Designing a minibinder against a bacterial ATPase domain

How does a small protein grip a surface where greasy side chains lie among charged ones? It has to shield the hydrocarbon from water without burying a charge that lacks a partner. That is the problem at this largely helical site on the ATP-binding region ATPase domain protein from Desulfovibrionaceae.

Here is the target: MTKYVTSFRMTNKMNCFRRFQPEVEQFGLTHGLPPKAVFHLTLCLDELVTNIIDYGYADFDEHPIDVTISLDGDCVTIRIEDDAEPFNLLEAPDPELEVPLEDRLRPIGGMGIHLVKRMMDQIEYARENGRNILLLKKRICNECFPEGEKPA

And here is our starting binder, 65 residues long: PSKKERGVEALVEYFERIDRRLGLTPEQGEILYESLAEAAPEFLSGYSEEELREVMEEVRRRISQ

The two are predicted to dock like this:
């Protein structure tokens, strides 16, 4: 049973996504991921990392943000580790639907976090040793169902 | 501008922000719209079909640059 893994480091002081976007795309190409799935992973990473940078640091120091992407069967896992202040996105409130769309988009974390929660199949959060650890899981082919494991 | 016109501009600006960060192809712009419609349709509620068409026409124009 083979699990494929790639890891990269970015920091809160740079526009890091353009630096790792080719790595996400290469991971998808290497392992035959559909372009739509690669885009969804990319978008989720962009929203999540932007949130960490926007809310996570009260100082002006450079801080690492470590990302691991793994593929096991048809399930992709994204692991993000940072040393920002504790933040569990699962506890973030959903945007209010009565708020005009322009206002819902302005707190980027509000809409972006909501979209991430809707696009990912599982999200787990832990705080360990002064680090936030976020795990996100997505089944790559939502329309490639098993034939519905035929019951005995 | 009315609240509704500001809402249309905000949605276009969301696509533009993603484009600036990620470099959207026209195909990826369509995928982003489809993703919103499928995963978070509440963000598109309150717009008519004509209004959403106008948003995507503007988005296509801007990301084709």
């Amino acid at each position: 049973m083979t699990k494929y893994v790639t890891s990269f480091r970015m920091t809160n002081k740079m526009n890091c996504f353009r630096r790792f976007q080719p790595e996400v795309e290469q991971f998808g190409l290497t392992h035959g991921l559909p372009p739509k799935a690669v885009f969804h992973l990319t978008l989720c990473l962009d929203e999540l990392v932007t949130n960490i940078i926007d809310y996570g640091y009260a100082d002006f120091d450079e801080h690492p943000i470590d990302v691991t992407i793994s593929l096991d069967g048809d399930c992709v896992t994204i692991r993000i580790e940072d040393d920002a202040e504790p933040f569990n996105l699962l506890e973030a409130p959903d945007p209010e639907l009565e708020v005009p769309l322009e206002d819902r988009l302005r707190p980027i974390g509000g809409m972006g976090i909501h979209l991430v929660k809707r696009m990912m199949d599982q999200i787990e959060y832990a705080r360990e040793n002064g680090r936030n650890i976020l795990l996100l899981k997505k089944r790559i082919c939502n329309e490639c169902f098993p034939e519905g494991e035929k019951p005995a | 501008p009315s609240k509704k016109e500001r809402g249309v501009e905000a949605l276009v600006e969301y696509f533009e922000r993603i484009d600036r960060r990620l470099g959207l192809t026209p195909e990826q712009g369509e995928i982003l719209y489809e993703s919103l419609a499928e995963a978070a349709p509440e963000f598109l509620s309150g717009y008519s079909e004509e209004e959403l068409r106008e948003v995507m026409e503007e988005v296509r124009r801007r990301i084709s640059q």

Every structure and every effect on binding here is computed, not measured in a laboratory. Each candidate is made from the running best, and its changes carry forward only if predicted binding improves.

We begin with Y14M, I18L and S35V. On the binder's first helix, Tyr14 hydrogen-bonds to target Glu47 and lies against Met111, while Ile18 meets target Leu43. On its second helix, Ser35 hydrogen-bonds to target His40. By the model's reckoning, this variant binds about as well as the running best. Leu18 keeps the old contact, Met14 touches target Met111 and Leu115, and Val35 finds target Leu115 and Met119. Added hydrophobic contact may offset the lost hydrogen bonds.

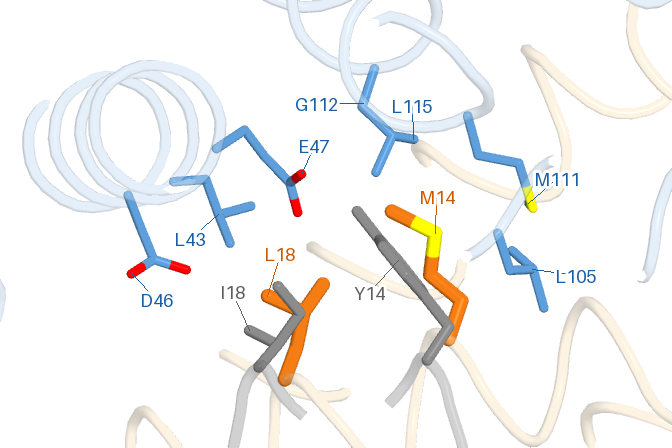
Y14M and I18L near target Leu43, Glu47 and Met111, with old side chains gray, new ones orange and target residues blue. Only one of the repeated predictions is pictured each time, with dashes for its possible hydrogen bonds; the text counts only contacts that most of the models share.

Next come R6E, G7R and L22Y, all on the first helix. Arg6 and Gly7 graze the target around Glu102, while Leu22 nestles among target Phe17, Thr42, Leu43 and Asp46. If these changes go ahead, the running best is expected to remain the better binder. Glu6 has no lasting partner, Arg7 reaches target Leu101 and Pro107, and Tyr22 gains target Phe39 but loses Asp46 and a backbone hydrogen bond to Gln21. Tyrosine may fit this niche less well.

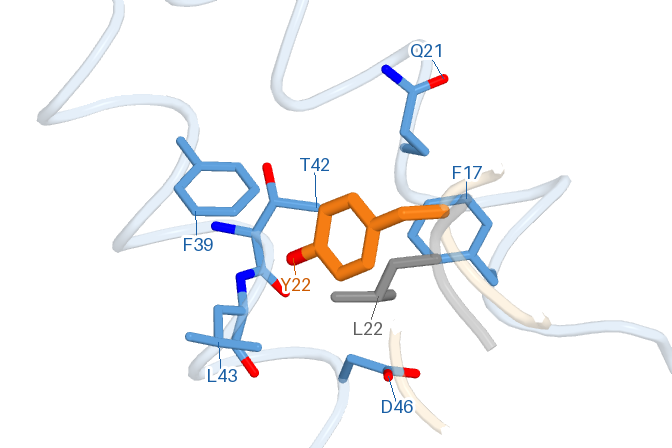
L22Y among target Phe17, Gln21, Phe39 and Asp46.

Now take K3R, R17D and L22P. Lys3 skims target Glu102, Arg17 leans on target Ile108, and Leu22 fills its niche. This candidate is predicted to underperform the running best. Arg3 stays peripheral, Asp17 scarcely reaches Ile108, and Pro22 loses the leucine's contacts. Proline, short and awkward in helices, is a plausible cause.

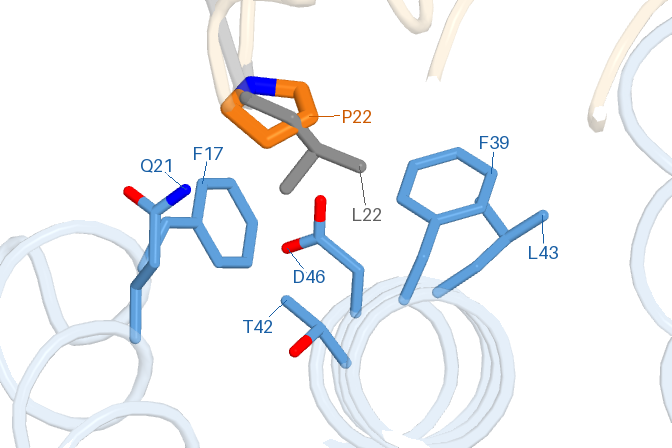
L22P near target Phe17, Thr42 and Leu43.

G7I, R21D and L22N replace the glycine, the same leucine, and Arg21, which forms a salt bridge with target Asp46. The forecast is a probable impairment. The binder shifts, with Ile7 against target Leu97 and Glu98. Asn22 hydrogen-bonds to Asp46, but Asp21 brings a negative charge beside that same acid. Repulsion and lost hydrophobic packing could both contribute.

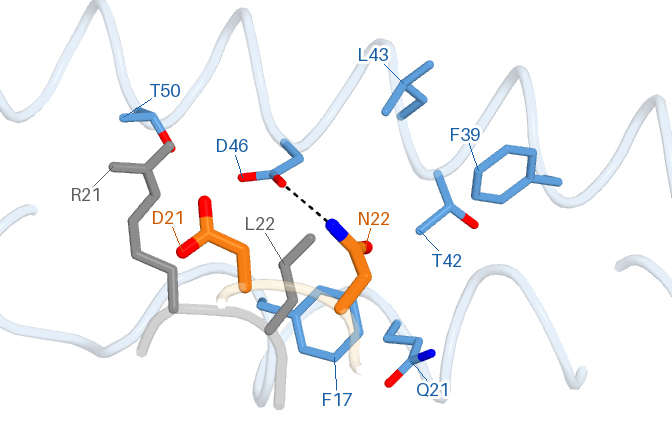
L22N and R21D around target Phe17 and Asp46.

On the second helix we have Q28I, L32V and E42I. Gln28 and Leu32 rest on target Phe39, while Glu42 hydrogen-bonds to target His114 and pairs with Arg118. These changes make predicted binding weaker. The binder moves, and although Ile28 and Val32 still reach Phe39, Ile42 cannot make the glutamate's polar links, which may explain the loss.

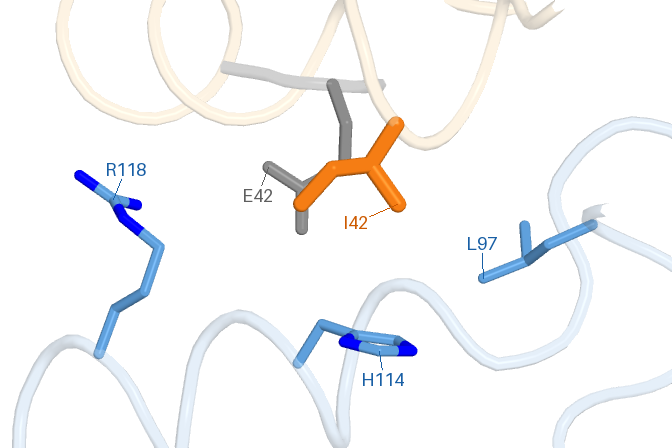
E42I with target Leu97, His114 and Arg118.

Consider Y14T, D19F and S35E. Tyr14 and Ser35 hydrogen-bond to target Glu47 and His40, respectively, and Asp19 brushes target Arg18. The model returns severely impaired binding. It cannot place the binder reliably, so there are no contacts to tell us which change is responsible.

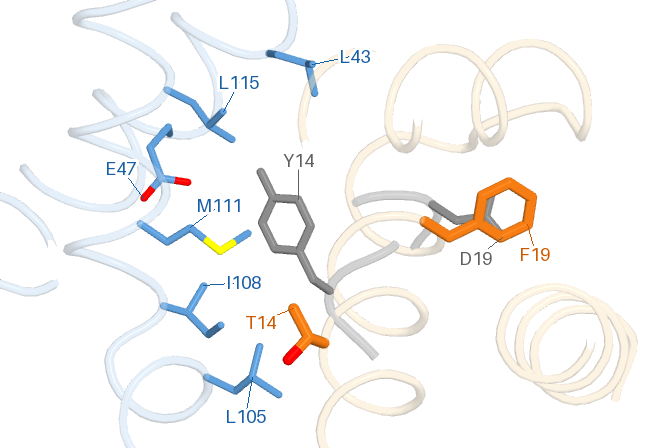
Y14T and D19F, with target Glu47, Met111 and Leu115.

Then come R6L, Y14I and R21K. Arg6 lies near target Glu102, Tyr14 spans target Glu47 and Met111, and Arg21 pairs with target Asp46. As the model sees it, this variant roughly equals the running best. In a shifted pose, Leu6 meets target Leu101 and Glu102, Ile14 meets target Ile108 and Met111, and Lys21 preserves the salt bridge. Either positive side chain appears to serve there.

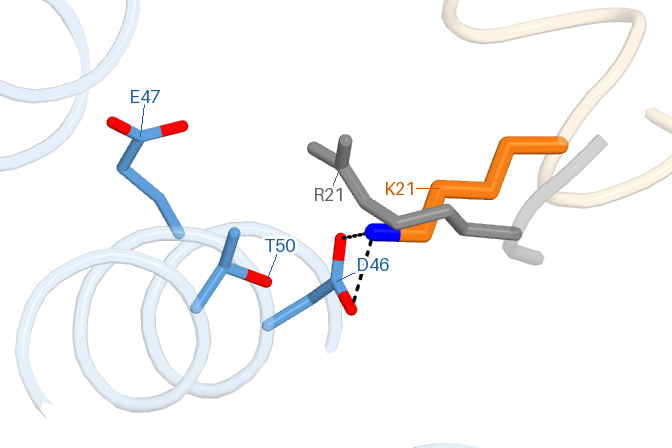
R21K beside target Asp46, Glu47 and Thr50.

Our next candidate carries G7K, Y14F and S45P. Gly7 and the loop residue Ser45 only skim the target, the latter at Arg104, while Tyr14 contacts target Glu47 and Met111. With these changes, the running best is predicted to be outperformed, and all three carry forward. Lys7 forms a salt bridge with target Glu98, and Pro45 has no stable contact. Phe14 gives up the hydrogen bond and settles against target Ile108, Met111, Gly112 and Leu115. A ring without a hydroxyl plausibly suits this greasy patch, though we cannot credit any one change.

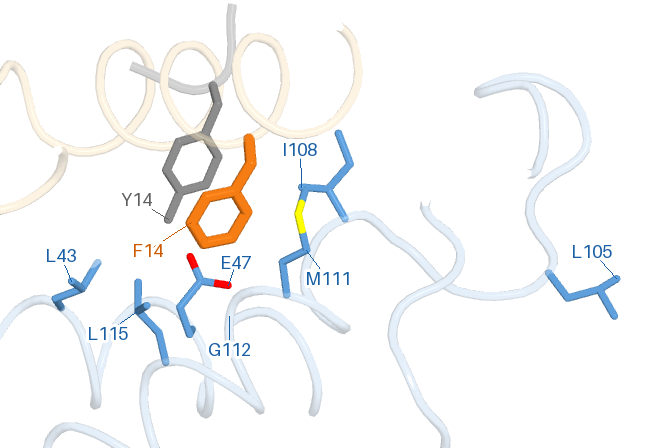
Y14F among target Glu47, Ile108, Met111, Gly112 and Leu115.

I18K alone replaces the isoleucine lying against target Leu43. In the prediction, this binder about matches the new running best. Lys18 trades that contact for salt bridges to target Asp46 and Glu47, apparently an even exchange.

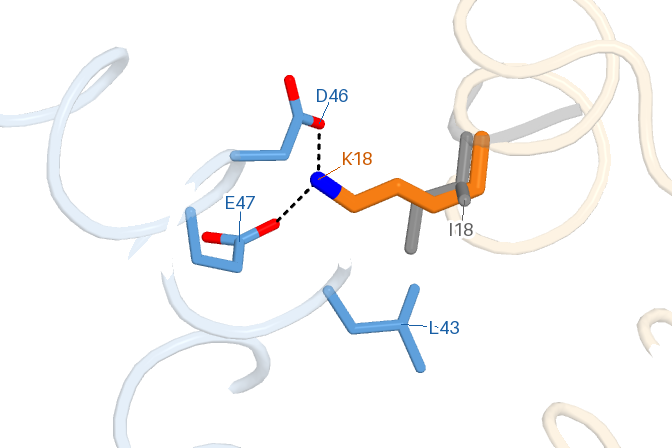
I18K with target Leu43, Asp46 and Glu47.

Now S35E comes by itself, at a serine that in this running best only grazes target His40 and Leu115. The computed verdict is a probable improvement, and the change is kept. Glu35 hydrogen-bonds to His40 and lies against both it and target Met119. The longer side chain likely spans a gap that serine cannot. Notice that this change also appeared alongside Y14T and D19F: a poor combination can hide a useful member.

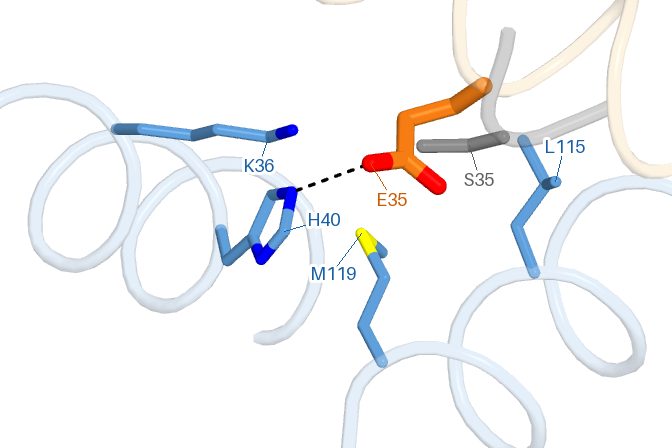
S35E near target Lys36, His40, Leu115 and Met119.

L36F enlarges the neighboring binder residue, a leucine in light contact with target Leu115. It makes modelled binding weaker. Phe36 engages Leu115 more fully, so the contacts do not explain the result. Perhaps the ring is hard to accommodate.

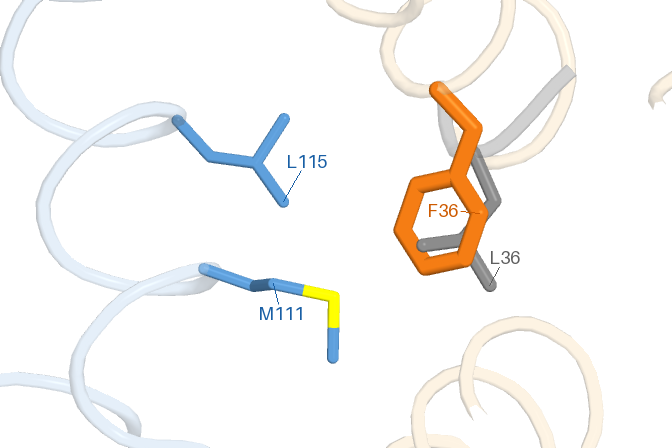
L36F beside target Met111 and Leu115.

I18K returns, now with Glu35 in the binder and Ile18 still against target Leu43. The model reports essentially unaltered binding. Lys18 again pairs with target Asp46 and Glu47, while binder Arg21 loses its bridge to Glu47. The two positive residues may be competing for the same partners.

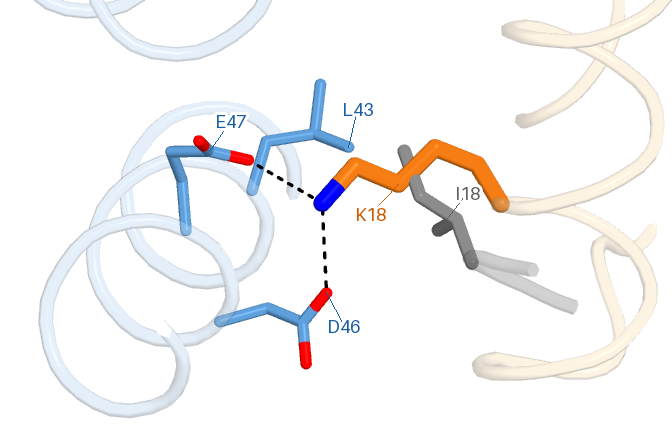
I18K near target Leu43, Asp46 and Glu47.

E9M alters a first-helix glutamate with no regular partner on the target. By the model's estimate, the variant is about as good as the running best. Met9 finds no partner either, which probably explains the indifference.

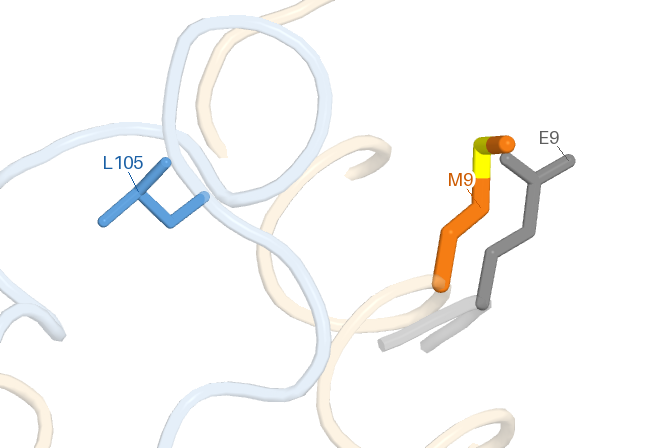
E9M with target Leu105.

Next are K3R, L36F and F43L. Lys3 is off the interface, Leu36 brushes target Leu115, and binder Phe43 sits against target Met111, His114 and Leu115. If these go ahead, the prediction leaves the running best in front. Arg3 remains unengaged, and Phe36 presses on Leu115 while the new leucine loses it. Since L36F is unfavorable alone, we cannot say what F43L costs.

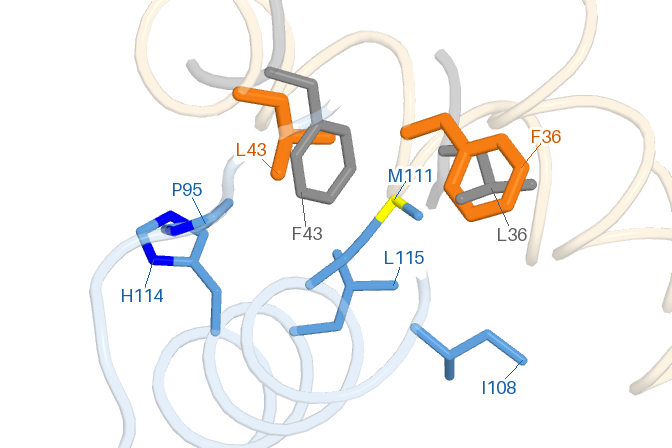
F43L and L36F near target Met111, His114 and Leu115.

Now consider A10K, F14V and E35Q. Ala10 skims target Met111, Phe14 covers target Met111, Gly112 and Leu115, and Glu35 holds target His40 and Met119. This binder is predicted to fall far short of the running best. The pose changes and Lys10 stays marginal, while Val14 retains only Met111 and Gln35 only Met119. Poorer coverage of the greasy patch and the lost histidine bond may both matter.

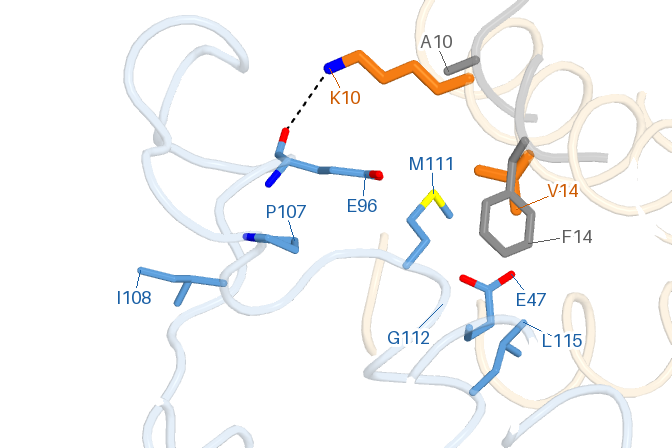
F14V and A10K with target Met111, Gly112 and Leu115.

L11I reshapes a first-helix leucine that rests on target Met111. The prediction is a probable wash. Ile11 keeps that contact, suggesting that either shape will do.

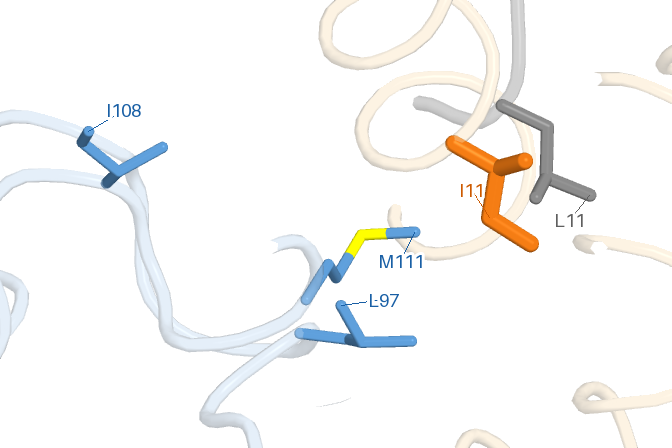
L11I near target Leu97, Ile108 and Met111.

The best design overall therefore carries G7K, Y14F, S35E and S45P. Its interface is modelled with confidence, and it is predicted to bind far better than the start.

Here is its sequence: PSKKERKVEALVEFFERIDRRLGLTPEQGEILYEELAEAAPEFLPGYSEEELREVMEEVRRRISQ

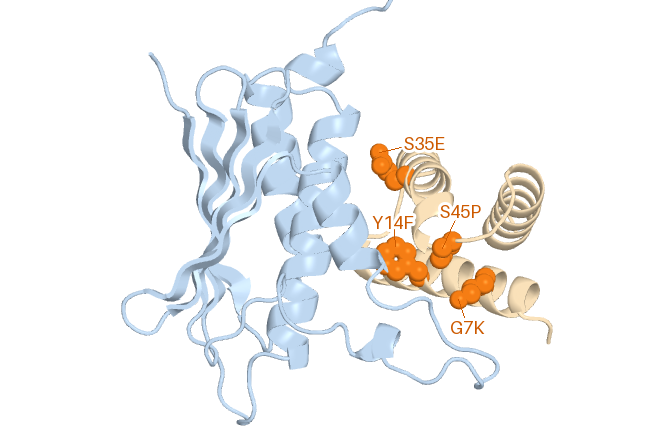
The final complex, with the target pale blue, the binder pale orange and side chains that differ from the start as orange spheres.

So what does this target want? The predictions favor hydrophobic cover for its Met111 and Leu115 patch, supplied by binder Leu11, Phe14 and Phe43. At position 14, methionine and isoleucine appear tolerable in place of tyrosine, while the smaller threonine and valine occur only in combinations that fare much worse. Binder Leu24, Gln28, Ile31 and Leu32 gather around target Phe39, and Leu22 sits by target Thr42.

Around this packing, the predictions favor matched polar partners: a positive residue at binder position 21 for target Asp46, glutamate at 35 for target His40, and glutamate at 42 for target His114 and Arg118. Only Glu35 has its benefit isolated. Extra positive charge at binder position 18 brings no predicted gain. The predictions argue against phenylalanine at 36 and, less firmly because the changes came in groups, against an acid at 21, isoleucine at 42, and tyrosine, proline or asparagine in place of Leu22.